# An antibody against a NIL domain

The surface this antibody covered was a stretch of β-sheet, where aromatic side chains lay beside arginines, together with a loop near the C-terminus. It belonged to a NIL domain-containing protein from Actinomycetota.

The target sequence: MTTSQRLFVSFPEALVDRPMVYEIIKRFDVIPSIRRANVEEHSGWTILEISGEAQSIADSIAYLEELGCTVNQMEGDVLQG

The starting antibody Fv: VH: EVQLLESGGGLVQPGGSLRLSCAVSGITDSYYIDNWVRQAPGKGLEWIGIITQFGELSYATWAKGRFTISRDNSKNTVYLQMNSLRAEDTAVYYCAREDVGPGFNFGMYLWGQGTLVTVSS VL: DIQMTQSPSSVSASVGDRVTITCQSSPSISSSGLSWYQQKPGKAPKLLIYEASSLQSGVPSRFSGSGSGTDFTLTISSLQPEDFATYYCGGEDPLRATLTFGGGTKVEIK

Co-folded model of the target and the binder:
Amino acid sequence: MTTSQRLFVSFPEALVDRPMVYEIIKRFDVIPSIRRANVEEHSGWTILEISGEAQSIADSIAYLEELGCTVNQMEGDVLQG
Amino acid sequence: EVQLLESGGGLVQPGGSLRLSCAVSGITDSYYIDNWVRQAPGKGLEWIGIITQFGELSYATWAKGRFTISRDNSKNTVYLQMNSLRAEDTAVYYCAREDVGPGFNFGMYLWGQGTLVTVSS
Amino acid sequence: DIQMTQSPSSVSASVGDRVTITCQSSPSISSSGLSWYQQKPGKAPKLLIYEASSLQSGVPSRFSGSGSGTDFTLTISSLQPEDFATYYCGGEDPLRATLTFGGGTKVEIK
């Protein structure tokens, strides 16, 4: 079953030139979409939306974290009283 | 509802510094990006930069080096630190919010009322 | 940073007129990064159109947006008294998460 997850992803200088989006497509058969990005010489961040099987999305997130990215998942809202 | 309120404007001498605040009140969005935008008297809108809820930044090229955006999540407040102020920095400064969560689309849908900064001898 | 060239800088029109405002980006931008704002004197801007053509909630259907790539258009199909204002486009750089406003278009009563 296909679902999607929107992520805040930040990455350090060592990963600025790494084709991480291509790698997660190739490894996990997901469809990523870049919603917004800021890539600079020494760092970068992106708002990335990944579509695919729930496990493939989870594996993609784990992979990005293993590479050294900080990944913040956008979950559904929780009401606060 | 979410409301934004800018403060910290006033009269400052050239070369001076000023820190503006954008207080966020009400039930807040789960996922957001906050913008600073300015408007000189009688002129158009000029975008300054953004900060995400996680502290990620982007700036207009002209603003880098003199202006710094930061946030204090414990106070629900976004800041604009302005240094080495010049006469051309005289403007109304707005904060504005984008909702970037799933199912929402980018665009500054929520604006504060603005705070006036006057840079004059 | 991208350039957003907005035209005309002003237009005089009567109630009921069709008004067309254009923005050109250099370089090309995604339609998802193009927005339109309305501003009345002494007030903060108000979002009208996001993603080039999508109408923000609460905005009258006489406002419409179109365009892609480098050329974008805001149309007011039948100008109303409350539409006399200044209009701005905002274009997002797809690689730097930066935004540039157009120079604005003042819509005045003829």

The structures were modeled, not measured, so take every binding effect as a prediction. Residues are numbered sequentially along each chain, not by an antibody scheme. Each variant was made from the best design so far, which we'll call the template.

## The heavy-chain loops and the sheet

We began in CDR-H1 with heavy-chain Y31E, whose predicted affinity rose above the template's. Like tyrosine, glutamate touched target M74 and hydrogen-bonded to the backbone of target E75, but it also reached target F8, suggesting a better fit. Hydrogen bonds shifted elsewhere too. This became the template.

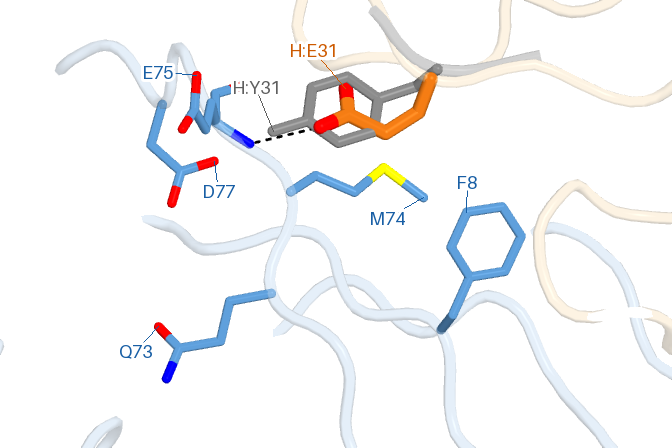
Heavy-chain Y31E, with the old side chain gray, the new one orange, and target F8, M74 and E75 blue. Here and below, any dashes link polar atoms that lie close in one sampled model; the text counts only contacts that most of the models share.

With heavy-chain E31F/S58T, the complex was predicted to be less stable. Position 58 only grazed the target either way. Phenylalanine lost the contact with target F8 and could not hydrogen-bond through its side chain, making it the likelier cause.

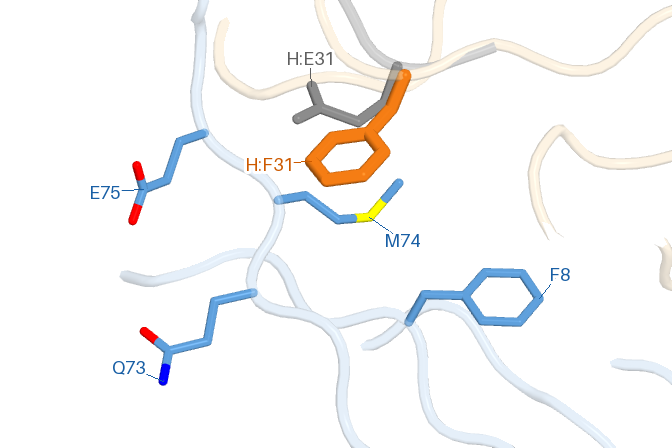
Heavy-chain E31F beside target F8, Q73, M74 and E75.

## Around target R36 and W45

Judged against the template, heavy-chain L57M/light-chain A97P greatly diminished predicted binding, and no reliable pose emerged. Both original residues had made backbone hydrogen bonds, the leucine to target N38 and W45, the alanine to target A37. Proline, lacking an amide hydrogen, may have disrupted that pairing.

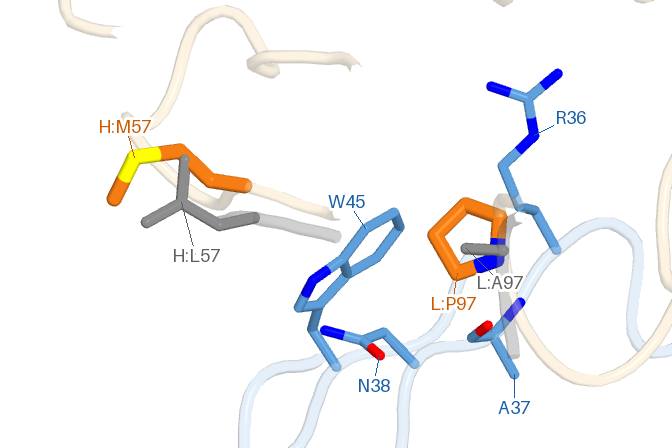
Heavy-chain L57M/light-chain A97P near target R36, A37, N38 and W45.

For heavy-chain E98P, the interface was predicted to bind far worse. This CDR-H3 glutamate had formed a salt bridge with target R36. Proline removed the charge and may have distorted the loop, though the resulting complex was too uncertain to interpret.

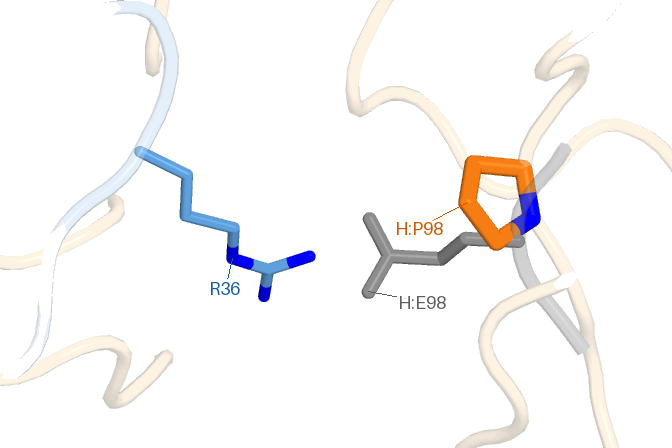
Heavy-chain E98P beside target R36.

The heavy-chain I50W/light-chain E92W variant's predicted affinity sank far below the template's. Isoleucine had rested against target W45, and glutamate had paired with target R36. Crowding and lost charge were both plausible causes, but there was no trustworthy pose to inspect.

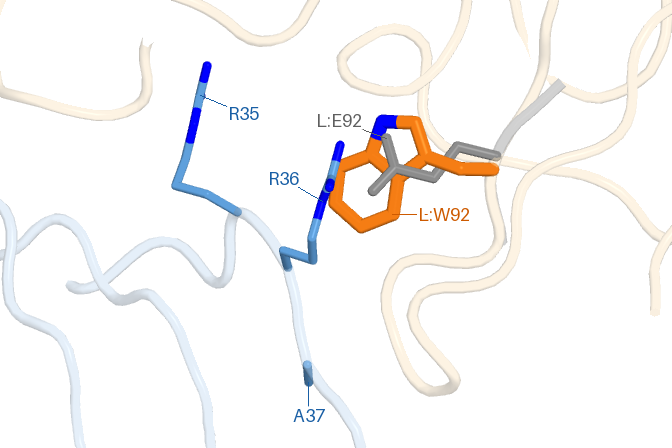
Light-chain E92W beside target R35, R36 and A37.

## The sheet's edge and the C-terminal loop

Once the binder acquired heavy-chain S30G/light-chain P94K, the modeled complex was more stable. Position 30 made no consistent contact before or after, though glycine allows more backbone conformations. In CDR-L3, lysine kept the backbone bond to target A37 and added a hydrogen bond to the backbone of target R35. Either mutation could have helped, and both were carried forward.

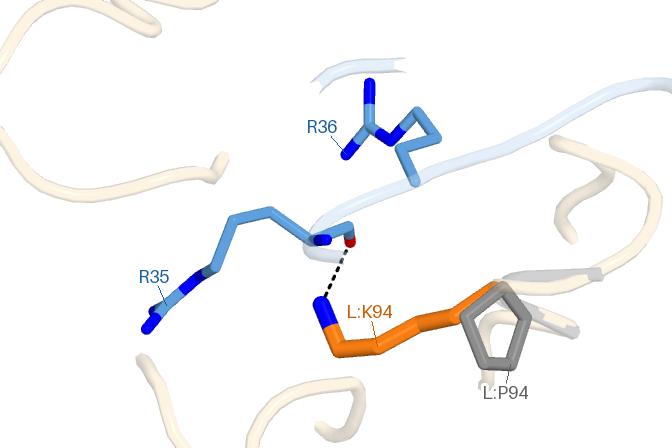
Light-chain P94K beside target R35 and R36.

Against this new template, heavy-chain P102V diminished predicted binding. Proline in CDR-H3 had lain along target M74, E75 and G76, whereas valine reached only the methionine. The ring probably shaped the antibody loop to match.

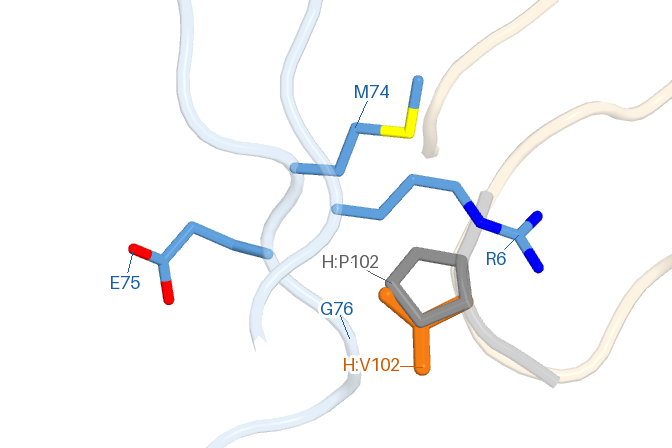
Heavy-chain P102V near target M74, E75 and G76.

For heavy-chain D29R/F104T, the interface was computed to bind better. Aspartate had lacked a steady partner, while arginine lay against target D77 and L79, plausibly suiting the negative charge there. Position 104 went from brushing target R6 to hydrogen-bonding it through the antibody backbone. Both mutations joined the template, their separate contributions unknown.

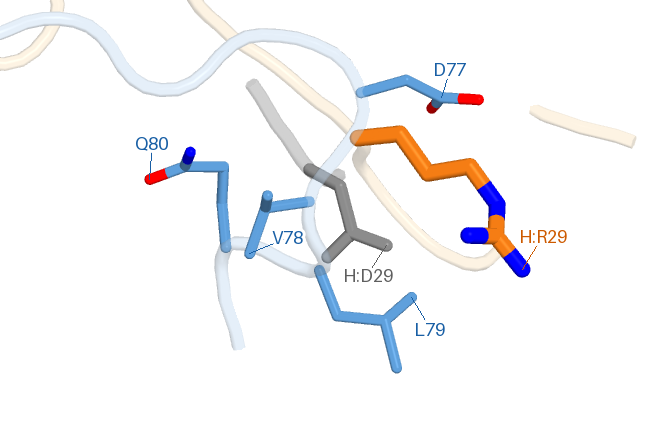
Heavy-chain D29R beside target D77 and L79.

The heavy-chain T28L/Q53M variant's predicted affinity stayed about level, so the template stood. Methionine preserved the contact with target F8, but both positions lost their hydrogen bonds to target Q80. Those bonds, near the chain's end, perhaps contributed little.

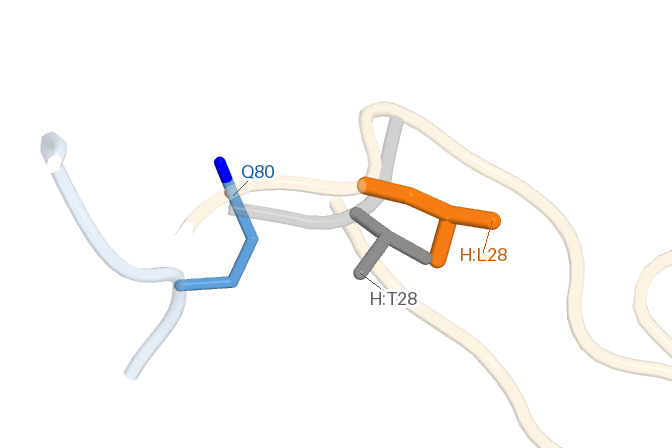
Heavy-chain T28L beside target Q80.

With light-chain K94V, the complex was expected to be about as stable as before. Valine kept the backbone bond to target A37 and traded lysine's other hydrogen bond for packing against target I34 and R35. Positive charge seemed dispensable here, though the template retained lysine.

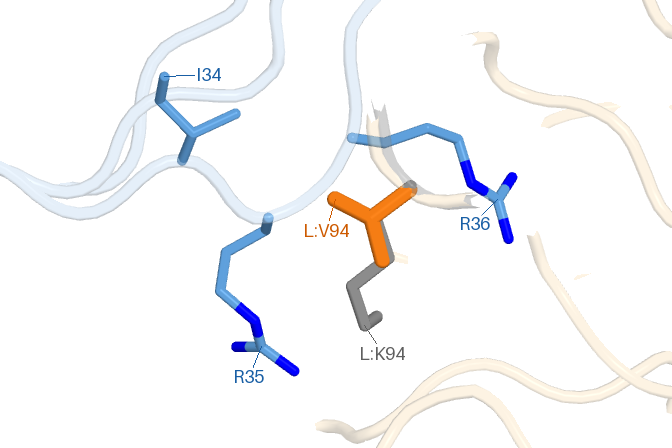
Light-chain K94V beside target I34, R35 and R36.

## Across the face of the sheet

Compared with the template, heavy-chain F106Y/light-chain R96L weakened predicted binding. Leucine preserved the backbone bond to target A37, although light-chain K94 lost its bond to target R35. Tyrosine stayed against target R35 and R36 but lost target I47, perhaps because its hydroxyl suited that nonpolar neighbor poorly.

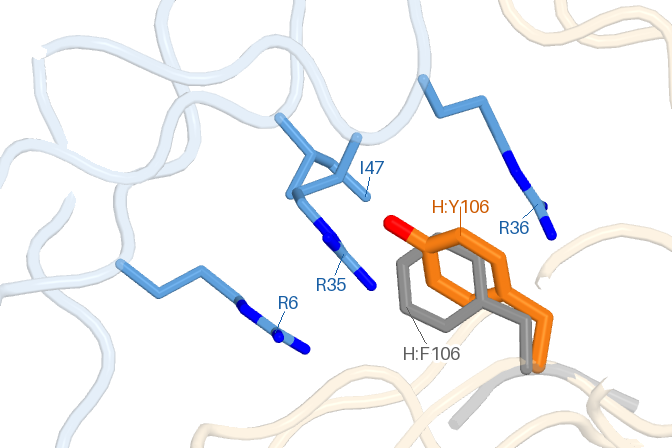
Heavy-chain F106Y near target R35, R36 and I47.

For heavy-chain E31K/light-chain L95F, the modeled interface bound far worse. Phenylalanine settled against target I34, which leucine had only skimmed. Lysine kept target M74 but lost target F8 and the bonds to the target backbone at E75 and G76. Those losses suggested, without isolating it, a problem at position 31.

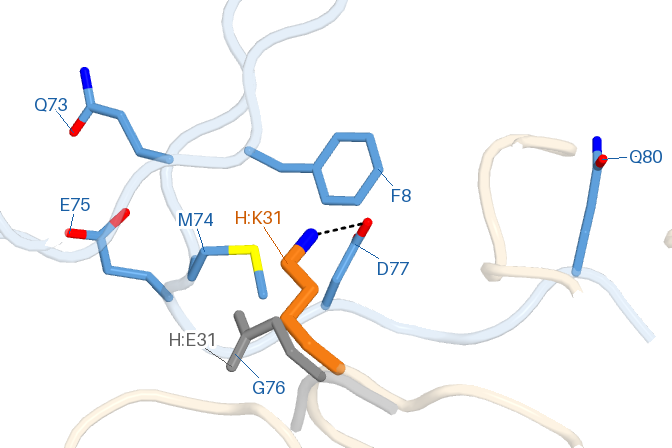
Heavy-chain E31K near target F8, M74, E75 and G76.

The heavy-chain I50D/F54H variant's computed affinity fell far below the template's. In CDR-H2, histidine retained phenylalanine's contacts with target F8 and N72, but aspartate gave up isoleucine's contact with target W45. A charge in that hydrophobic spot was probably costly. Heavy-chain E31 also lost its hydrogen bonds.

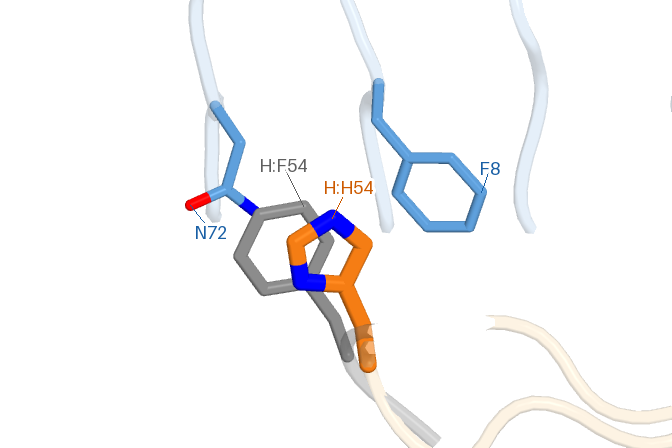
Heavy-chain F54H beside target F8 and N72.

Given heavy-chain T28S/L57F, the complex was predicted to be about equally stable, and neither mutation was kept. Serine let go of target Q80, again at little apparent cost. Position 57 still bonded to target N38 and W45 through its backbone, which may explain why a ring was tolerated.

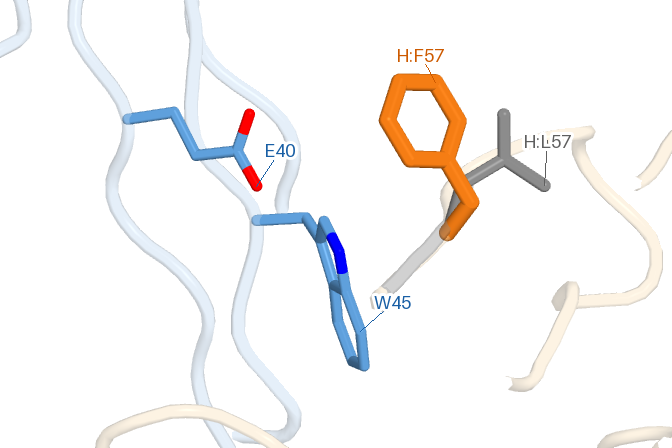
Heavy-chain L57F near target E40 and W45.

Relative to the template, heavy-chain I33W/L57M sharply reduced predicted binding. Isoleucine had touched target R36, and tryptophan added target W45 and I47. However, position 57 lost its bond to target W45, and heavy-chain E31 and Q53 left target F8. The bulky ring may have displaced its neighbors, but L57M had also appeared in an earlier large loss and could share the blame.

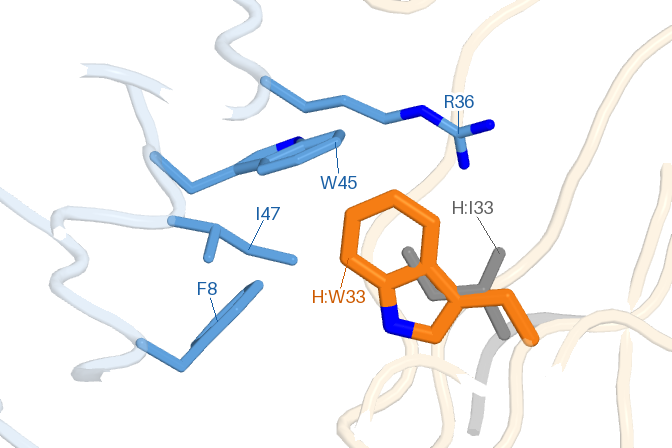
Heavy-chain I33W among target F8, R36, W45 and I47.

## CDR-H1 beside target F8

For heavy-chain Y32F, the interface was predicted to bind much the same, leaving the template unchanged. Tyrosine had only brushed target F8 and Q80, and phenylalanine still brushed the former. The hydroxyl apparently did little.

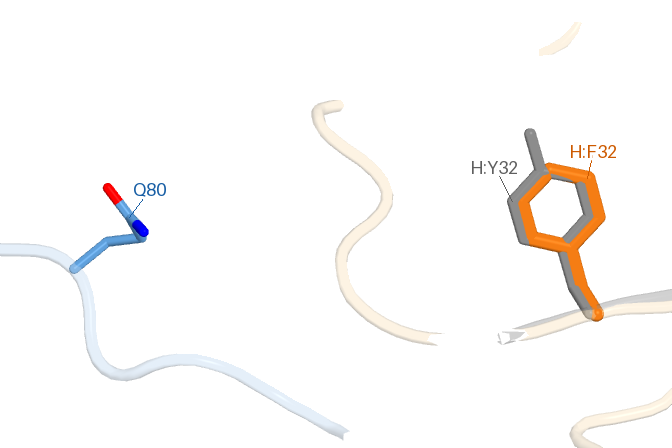
Heavy-chain Y32F near target Q80.

The heavy-chain E31Y/T104S variant's expected affinity dropped below the template's. Serine preserved the backbone bond to target R6. Tyrosine kept target M74 but lost target F8, and bonded to the target backbone at Q73 instead of E75 and G76. This agreed with the earlier preference for glutamate.

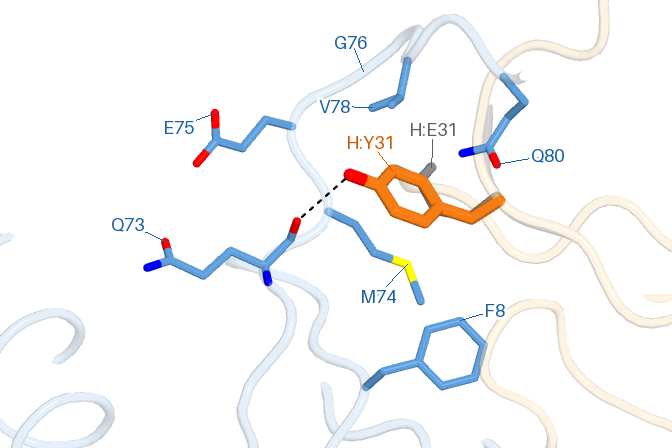
Heavy-chain E31Y near target F8, Q73, M74, E75 and G76.

## The whole interface

The best design carried heavy-chain D29R/S30G/Y31E/F104T and light-chain P94K, and was predicted to bind far better than the start. In its confidently modeled interface, the backbone of heavy-chain G30 also hydrogen-bonded to target G76, V78 and Q80.

Its sequence: VH: EVQLLESGGGLVQPGGSLRLSCAVSGITRGEYIDNWVRQAPGKGLEWIGIITQFGELSYATWAKGRFTISRDNSKNTVYLQMNSLRAEDTAVYYCAREDVGPGTNFGMYLWGQGTLVTVSS VL: DIQMTQSPSSVSASVGDRVTITCQSSPSISSSGLSWYQQKPGKAPKLLIYEASSLQSGVPSRFSGSGSGTDFTLTISSLQPEDFATYYCGGEDKLRATLTFGGGTKVEIK

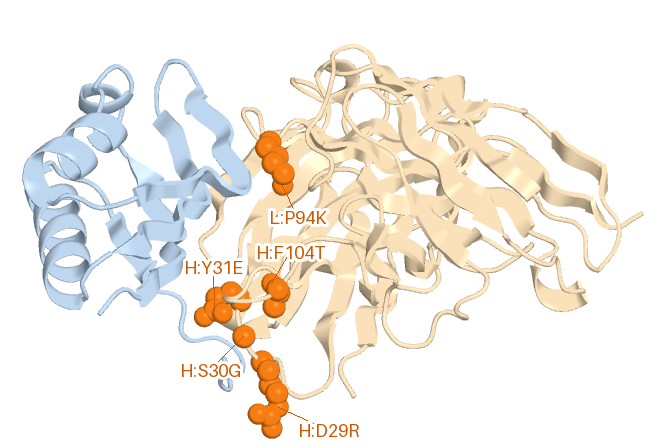
The final complex, with the target pale blue, the binder pale orange, and side chains that differ from the start as orange spheres.

So what did this target want? On the sheet, the predictions favored acidic partners for target R36, at heavy-chain E98 and light-chain E92. Around them they favored nonpolar side chains: heavy-chain I33 against that arginine, heavy-chain I50 against target W45, and heavy-chain F106 reaching target I47. Backbone hydrogen bonds tied CDR-H3 to target R6 and CDR-L3 to target A37, where light-chain position 94 accepted lysine or valine.

Along the target's C-terminal loop, the clearest preferences were heavy-chain E31 and P102, each supported by a single mutation. Heavy-chain R29, G30 and T104 were favored only as members of pairs, while heavy-chain positions 28, 32 and 53 tolerated the changes tried.

The predictions argued against proline at heavy-chain 98 and tyrosine at heavy-chain 31. With less certainty, because the mutations came paired, they also argued against phenylalanine or lysine at heavy-chain 31, tryptophan at heavy-chain 33 or 50 or light-chain 92, aspartate at heavy-chain 50, and proline at light-chain 97. Overall, they favored preserving the charge pairing and close fit on the sheet over adding bulk there.